Scientist: The target is a DNA-binding transcriptional regulator of the LysR family, from Variovorax.

Target sequence: MPNKILSIHAADEMIDLNDLRIFAYVASFASFSMAADALKIHKSSVSRSIARLESMLETPLIQRTTRKVELTGRGIALRERCLEIVSHVNETIKYVAATNKGRSGSRKSDNARKDSLVPAAEPMLG

Starting nanobody, numbered sequentially: QVQLQESGGGLVQAGGSLRLSCAASGSTDGIQLIGWYRQAPGKLRELVAAIFSFGIPYYADSVKGRFTISRDNAKNTVYLQMNSLKAEDTAVYYCNAAVLRGRRIEQYWGQGTQVTVSS

Here is the predicted structure of the unmutated complex.
Amino acid sequence: MPNKILSIHAADEMIDLNDLRIFAYVASFASFSMAADALKIHKSSVSRSIARLESMLETPLIQRTTRKVELTGRGIALRERCLEIVSHVNETIKYVAATNKGRSGSRKSDNARKDSLVPAAEPMLG
Amino acid sequence: QVQLQESGGGLVQAGGSLRLSCAASGSTDGIQLIGWYRQAPGKLRELVAAIFSFGIPYYADSVKGRFTISRDNAKNTVYLQMNSLKAEDTAVYYCNAAVLRGRRIEQYWGQGTQVTVSS
Repeated sequence: MPNKILSIHAADEMIDLNDLRIFAYVASFASFSMAADALKIHKSSVSRSIARLESMLETPLIQRTTRKVELTGRGIALRERCLEIVSHVNETIKYVAATNKGRSGSRKSDNARKDSLVPAAEPMLG
Repeated sequence: QVQLQESGGGLVQAGGSLRLSCAASGSTDGIQLIGWYRQAPGKLRELVAAIFSFGIPYYADSVKGRFTISRDNAKNTVYLQMNSLKAEDTAVYYCNAAVLRGRRIEQYWGQGTQVTVSS
């Protein structure tokens, strides 16, 4: 696993985005139970989501060799990226909600802060 | 290695407001999640609100719309603004930080601050 290049087919498959969010919660709480409670789902569903994600990526993300949740190196890397993805989703939802409240008469040029609909950095990296 | 100092608890009338603060000090690099739990007598400790990396908030259903969590990165401080307080919010409130150390997540707890909501 450490020397294996992840195949493009893993990136081409329909990864369940909820599994990414569930993983980010487990990795951040270091607890399957706390993540399950926060997400309002059963702990068994959390475990299945993690197992499905690890199977899809062909790599372990969490080691349970002790009583505590421990991340693999790939688990650490994935957690940060999942949280970044969740953050962008949240910002997108907030933008749409704000636009609905503003309707057609948007406040042009009264922006003390940038209010463009998409941060320049993320869309241009595509 | 991380010390968490809570403040802002106290006695307040129902419908009132309080703002809790949690200042983090020590080796604060690697904080992945910081938030608030509460424990009423005879009940299990429950998660109230938390803030992840990138400022992602989480709220328990029982406090949504009434509580707001925020973070001041310059002060390494997390705040819990509690509005429209109810008697059921009476509890000891604990700050918690989940910190990545190597490959392990370590949890640190504050001493707790009492919030009492009178009718």

All structures and effects on binding here are computed, and none has been tested by experiment.

What does Phe52→Leu in the binder's CDR2 do?

Colleague: Predicted binding is stronger. Phenylalanine lies against the target's Tyr25, Ser28, Phe29 and Leu83, whereas leucine keeps only Ser28, and the binder's Arg103 loses its contact with target Glu70. A smaller hydrophobic side chain may fit more comfortably, but the contacts don't explain the gain. Leu52 is carried forward.

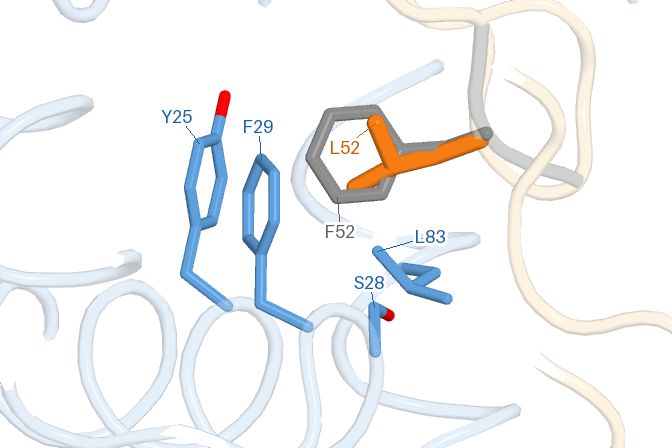
Phe52→Leu beside target Tyr25, Ser28, Phe29 and Leu83, with the old side chain gray, the new one orange and target residues blue. Only one of the repeated predictions is pictured each time, with dashes for its possible hydrogen bonds; only those that persist from model to model count as bonds in the text.

Scientist: What about Leu33→Ile in CDR1, with Arg103→Leu and Arg104→Ala in CDR3?

Colleague: That variant is far less likely to bind, by the model, and has no reliable placement. Beforehand, Leu33 touches the target's Phe29, Arg103 makes a backbone hydrogen bond with its Leu71, and Arg104 rests against its Glu70. Removing two positive charges near a glutamate could hurt, but no single mutation can be blamed.

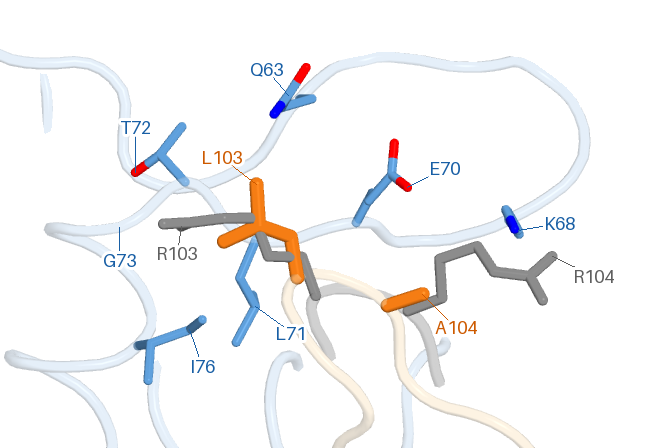
Arg103→Leu and Arg104→Ala near target Lys68, Glu70 and Leu71.

Scientist: And Gln32→Leu in CDR1, Tyr58→Asp in CDR2 and Leu100→Gly in CDR3?

Colleague: Predicted binding is about the same. Leu32 replaces a hydrogen bond to the target's Arg79 with simple packing. Asp58 trades contact with target Ala38 for a hydrogen bond to Tyr25, and Gly100 gives up target Ile76. The binder's Leu47, Ala50 and Asp61 gain contacts with Ala38, Phe29 and Lys40, respectively. Gains and losses may cancel, and the mutations are not kept.

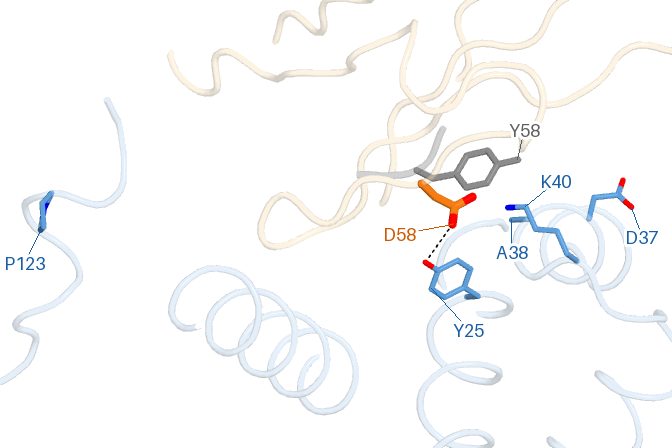
Tyr58→Asp near target Tyr25, Asp37, Ala38 and Lys40.

Scientist: How do Leu52→Ile, Phe54→Trp and Tyr58→Phe fare together in CDR2?

Colleague: They underperform in silico, leaving the binding geometry uncertain. In the best design so far, Leu52 meets the target's Ser28, Tyr58 meets its Ala38, and Phe54 lies along its helix at Glu80, Leu83, Glu84 and Ser87. Even similar side chains differ in branching and bulk, which might spoil the fit, though their effects can't be separated here.

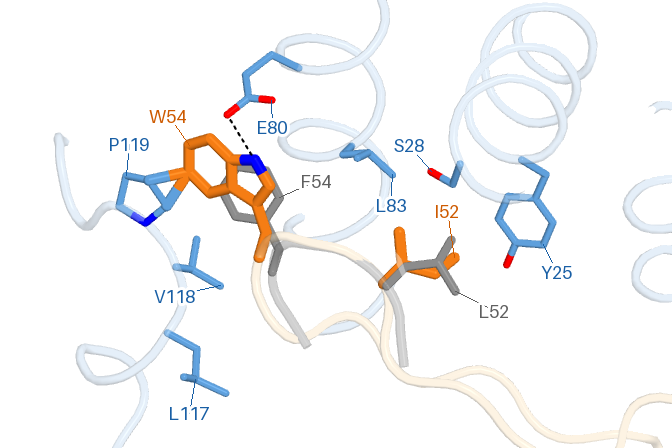
Phe54→Trp and Leu52→Ile near target Tyr25, Ser28, Glu80 and Leu83.

Scientist: What does Ile56→Asn in CDR2 do alone?

Colleague: It is predicted to weaken binding. Isoleucine covers the target's Leu83, Val86 and Ser87, a largely hydrophobic stretch of helix. With asparagine the model finds no dependable arrangement, perhaps because a polar amide replaces that packing poorly in this design.

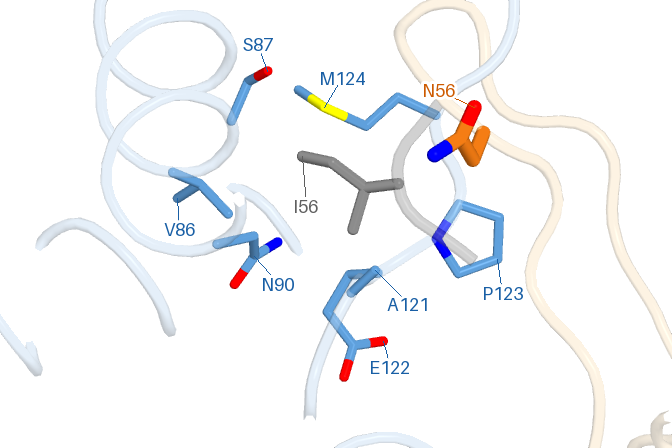
Ile56→Asn near target Val86, Ser87 and Asn90.

Scientist: And Ile56→Ala?

Colleague: Also inferior by the score, and again without a trustworthy pose. Alanine is nonpolar, but its methyl group is probably too short to cover the same three target residues. Ile56 stays.

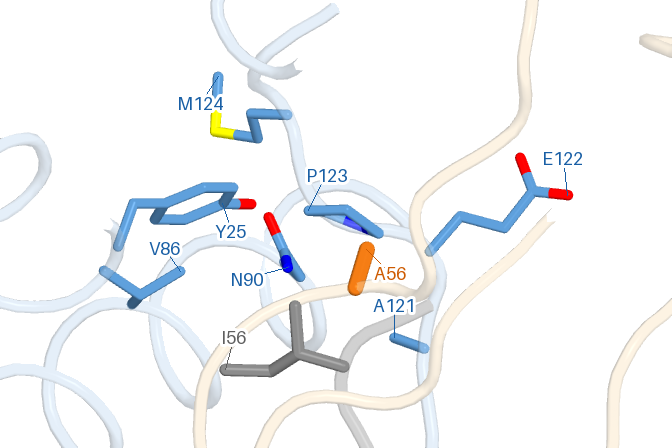
Ile56→Ala, with the variant laid onto the earlier design's pose, near target Tyr25, Val86 and Asn90.

Scientist: What happens with Leu33→Val, Leu52→His and Leu100→Lys, one in each CDR?

Colleague: Predicted binding is far weaker. These leucines touch the target's Phe29, Ser28 and Ile76, respectively, and the variant can't be placed with confidence. Shortening one and making the others polar or charged plausibly erodes hydrophobic packing, but each mutation's share is unknown.

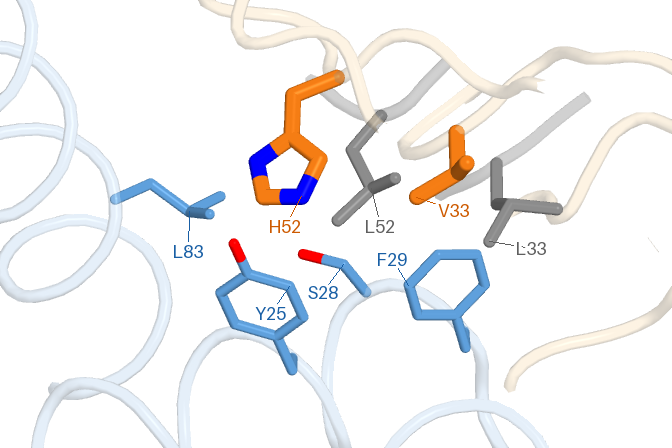
Leu52→His and Leu33→Val near target Tyr25, Ser28, Phe29 and Leu83.

Scientist: What about Ala98→Arg in CDR3?

Colleague: This one outperforms the best design so far in silico. Alanine only grazes the target's Ser28. Arginine reaches further, hydrogen-bonding to the backbone of target Phe29 and lying against Phe29 and Met34. Its long aliphatic stem and hydrogen-donating tip seem to suit a spot offering both hydrophobic side chains and an accessible backbone. Arg98 joins Leu52 in the design.

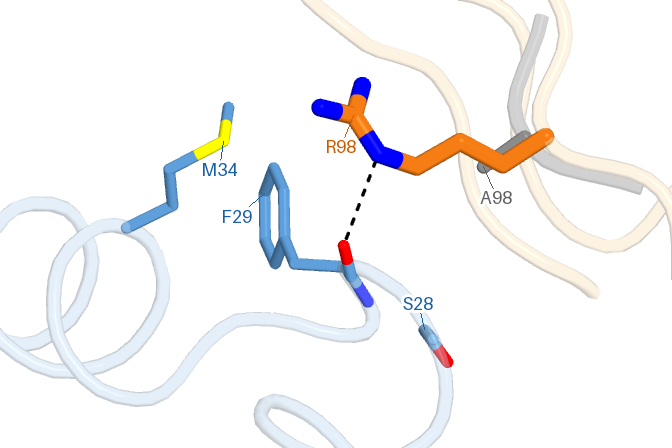
Ala98→Arg beside target Ser28, Phe29 and Met34.

Scientist: How about Gln32→Tyr with Ile56→Trp and, next door in CDR2, Pro57→Met?

Colleague: The combination is far inferior by the score, and no convincing complex emerges. It replaces Gln32, which hydrogen-bonds to the target's Arg79, and Ile56, which sits on the helix around its Val86. Pro57 has no consistent target contact but may restrain the loop. Extra bulk or a looser loop could each be responsible.

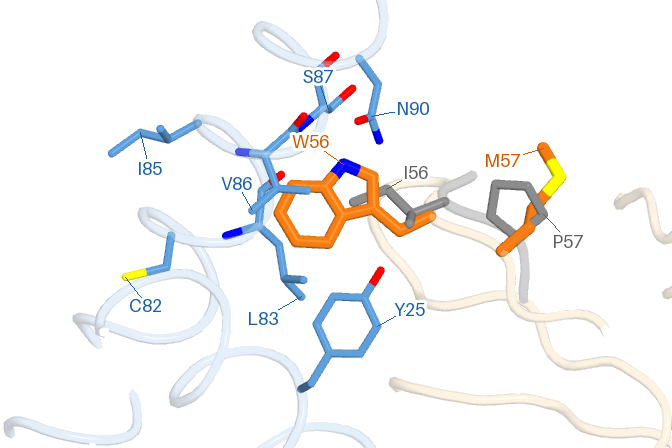
Ile56→Trp and Pro57→Met, with the variant laid onto the earlier design's pose, near target Leu83, Val86 and Ser87.

Scientist: What does Leu100→Trp do by itself?

Colleague: The variant is less likely to bind, by the model. Leucine touches the target's Ile76, while tryptophan hydrogen-bonds to the backbone of Ala27 and contacts Ala27, Ala30, Leu71 and Arg79. However, the binder's Leu33 and Leu52 both lose target Ser28, which Gln32 picks up, and Phe54 exchanges target Glu80 for Tyr25 and Val86. In this setting the large ring may gain its contacts at its neighbors' expense, so Leu100 remains.

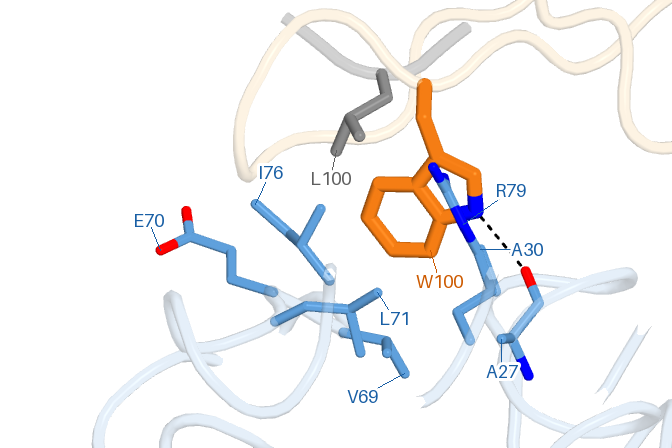
Leu100→Trp near target Ala27, Ala30, Leu71, Ile76 and Arg79.

Scientist: And Ile56→Val?

Colleague: It is predicted to weaken binding greatly. Valine is just one carbon smaller, yet it loses the target's Leu83, Val86 and Ser87 and only brushes Tyr25 and Asn90. The binder's Phe54 gains target Val86 but loses Glu80 and Glu84, and Gln32 takes over target Ser28 from Leu33. This arrangement seems to depend on isoleucine's full reach.

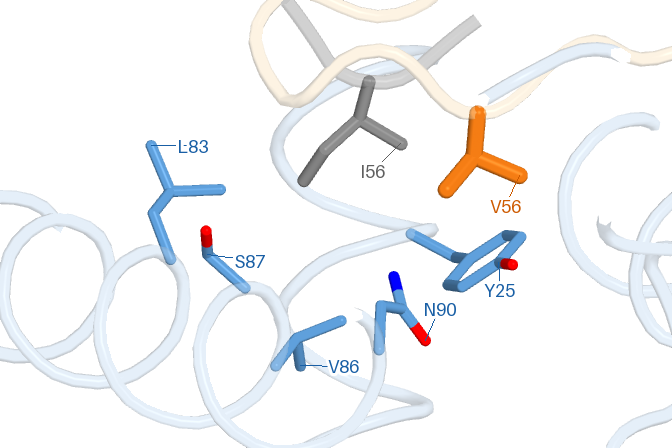
Ile56→Val near target Tyr25, Leu83, Val86, Ser87 and Asn90.

Scientist: What does Ile56→Asn do now that Arg98 is present?

Colleague: Predicted binding is much weaker. The binder shifts, and Asn56 only skims the target's Tyr25. Phe54 leaves target Glu80, Glu84 and Ser87 and meets Ala24, Tyr25 and Val86. Asparagine apparently sacrifices the hydrophobic packing without finding a hydrogen bond in return.

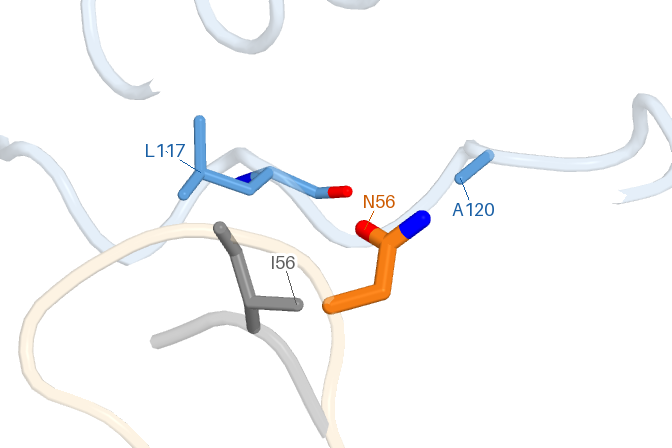
Ile56→Asn, with the old binder laid onto the new pose, near target Leu117 and Ala120.

Scientist: And Ile56→Phe?

Colleague: It underperforms by a wide margin in silico. The ring keeps the target's Val86 and reaches Asn90 but misses Leu83 and Ser87, while the binder's Phe54 loses target Glu80. Hydrophobicity alone seems insufficient here, and shape probably matters too.

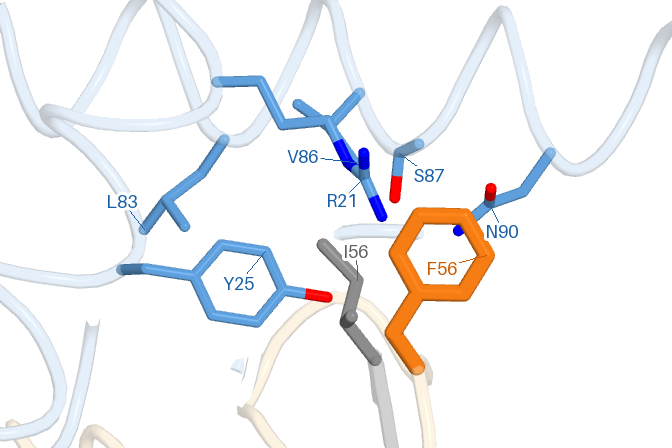
Ile56→Phe near target Leu83, Val86, Ser87 and Asn90.

Scientist: What about Gln32→Ala, Ile56→Asn and Leu100→Trp together?

Colleague: Predicted binding is far stronger, and the binder settles into a shifted position. Ala32 gives up the hydrogen bond to the target's Arg79 and touches Ser28. Asn56 leaves the hydrophobic patch and hydrogen-bonds to target Asn90. Trp100 trades Ile76 for the target's Ala27, Ser28, Arg79 and Leu83, with a hydrogen bond to the Ala27 backbone. Phe54 exchanges target Glu80 and Glu84 for Ala24, Tyr25 and Val86, and Leu52 loses Ser28.

Asn56 and Trp100 each lower predicted binding alone, so the benefit appears to be cooperative. Perhaps the small Ala32 leaves room for tryptophan, allowing a pose in which asparagine finds a partner. Ala32 is never tried alone, so this is an inference. All three are carried forward.

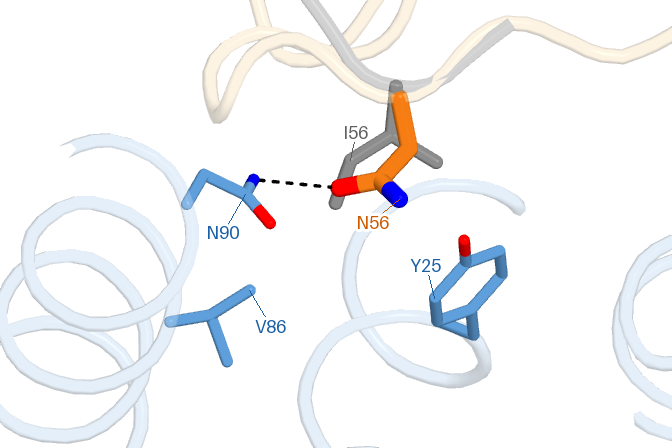
Ile56→Asn, with the old binder laid onto the new pose, near target Tyr25, Val86 and Asn90.

Scientist: What does Arg104→Leu in CDR3 do?

Colleague: The variant is about equal by the score. Arginine forms a salt bridge with the target's Glu70. Leucine can't, but it rests against Glu70 and Lys68, while the binder's Arg103 gains contacts with Glu70 and Ile76. That packing may offset the lost charge pair. Arg104 stays.

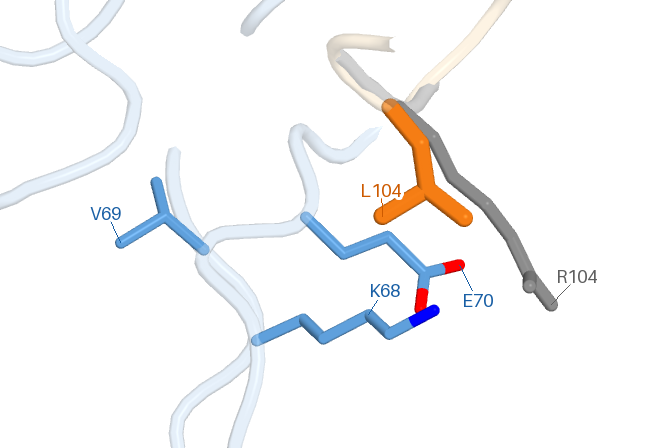
Arg104→Leu beside target Lys68, Val69 and Glu70.

Scientist: Which design is best overall?

Colleague: The one combining Gln32→Ala, Phe52→Leu, Ile56→Asn, Ala98→Arg and Leu100→Trp. Its interface is modeled with confidence, and it far outperforms the starting nanobody in silico.

Final sequence: QVQLQESGGGLVQAGGSLRLSCAASGSTDGIALIGWYRQAPGKLRELVAAILSFGNPYYADSVKGRFTISRDNAKNTVYLQMNSLKAEDTAVYYCNARVWRGRRIEQYWGQGTQVTVSS

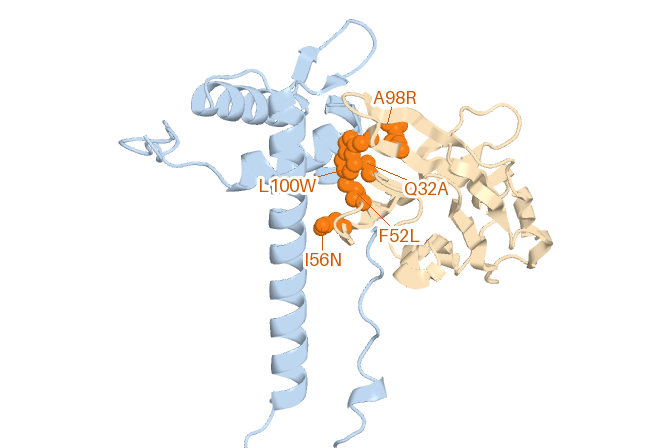
The final complex, with the target pale blue, the binder pale orange and side chains that differ from the start as orange spheres.

Scientist: So what does this target want from a binder?

Colleague: The predictions favor hydrophobic cover for its helices, supported by well-placed hydrogen bonds. On the binder, that means leucines at 33 and 52 against target Phe29, and the Phe54 ring between target Tyr25 and the helix bearing Leu83, Val86 and Ser87. A long hydrogen-bond donor, Arg98, reaches the target's Phe29 backbone and Met34. Small Ala32, bulky Trp100 and polar Asn56 are favored as a set, engaging target Ser28, Ala27 and Asn90, respectively.

Around this core, the binder's Arg103 pairs with the backbone of target Leu71, Tyr58 meets target Asp37 and Ala38, and Asp61 forms a salt bridge with target Lys40. Position 104 accepts arginine or leucine.

The predictions argue against introducing Trp100 or Asn56 alone, or replacing Ile56 without accompanying changes, whether with something smaller, larger or polar. They also disfavor shortening Leu33 while making positions 52 and 100 polar. Above all, a side chain should be judged together with its neighbors and the pose they produce.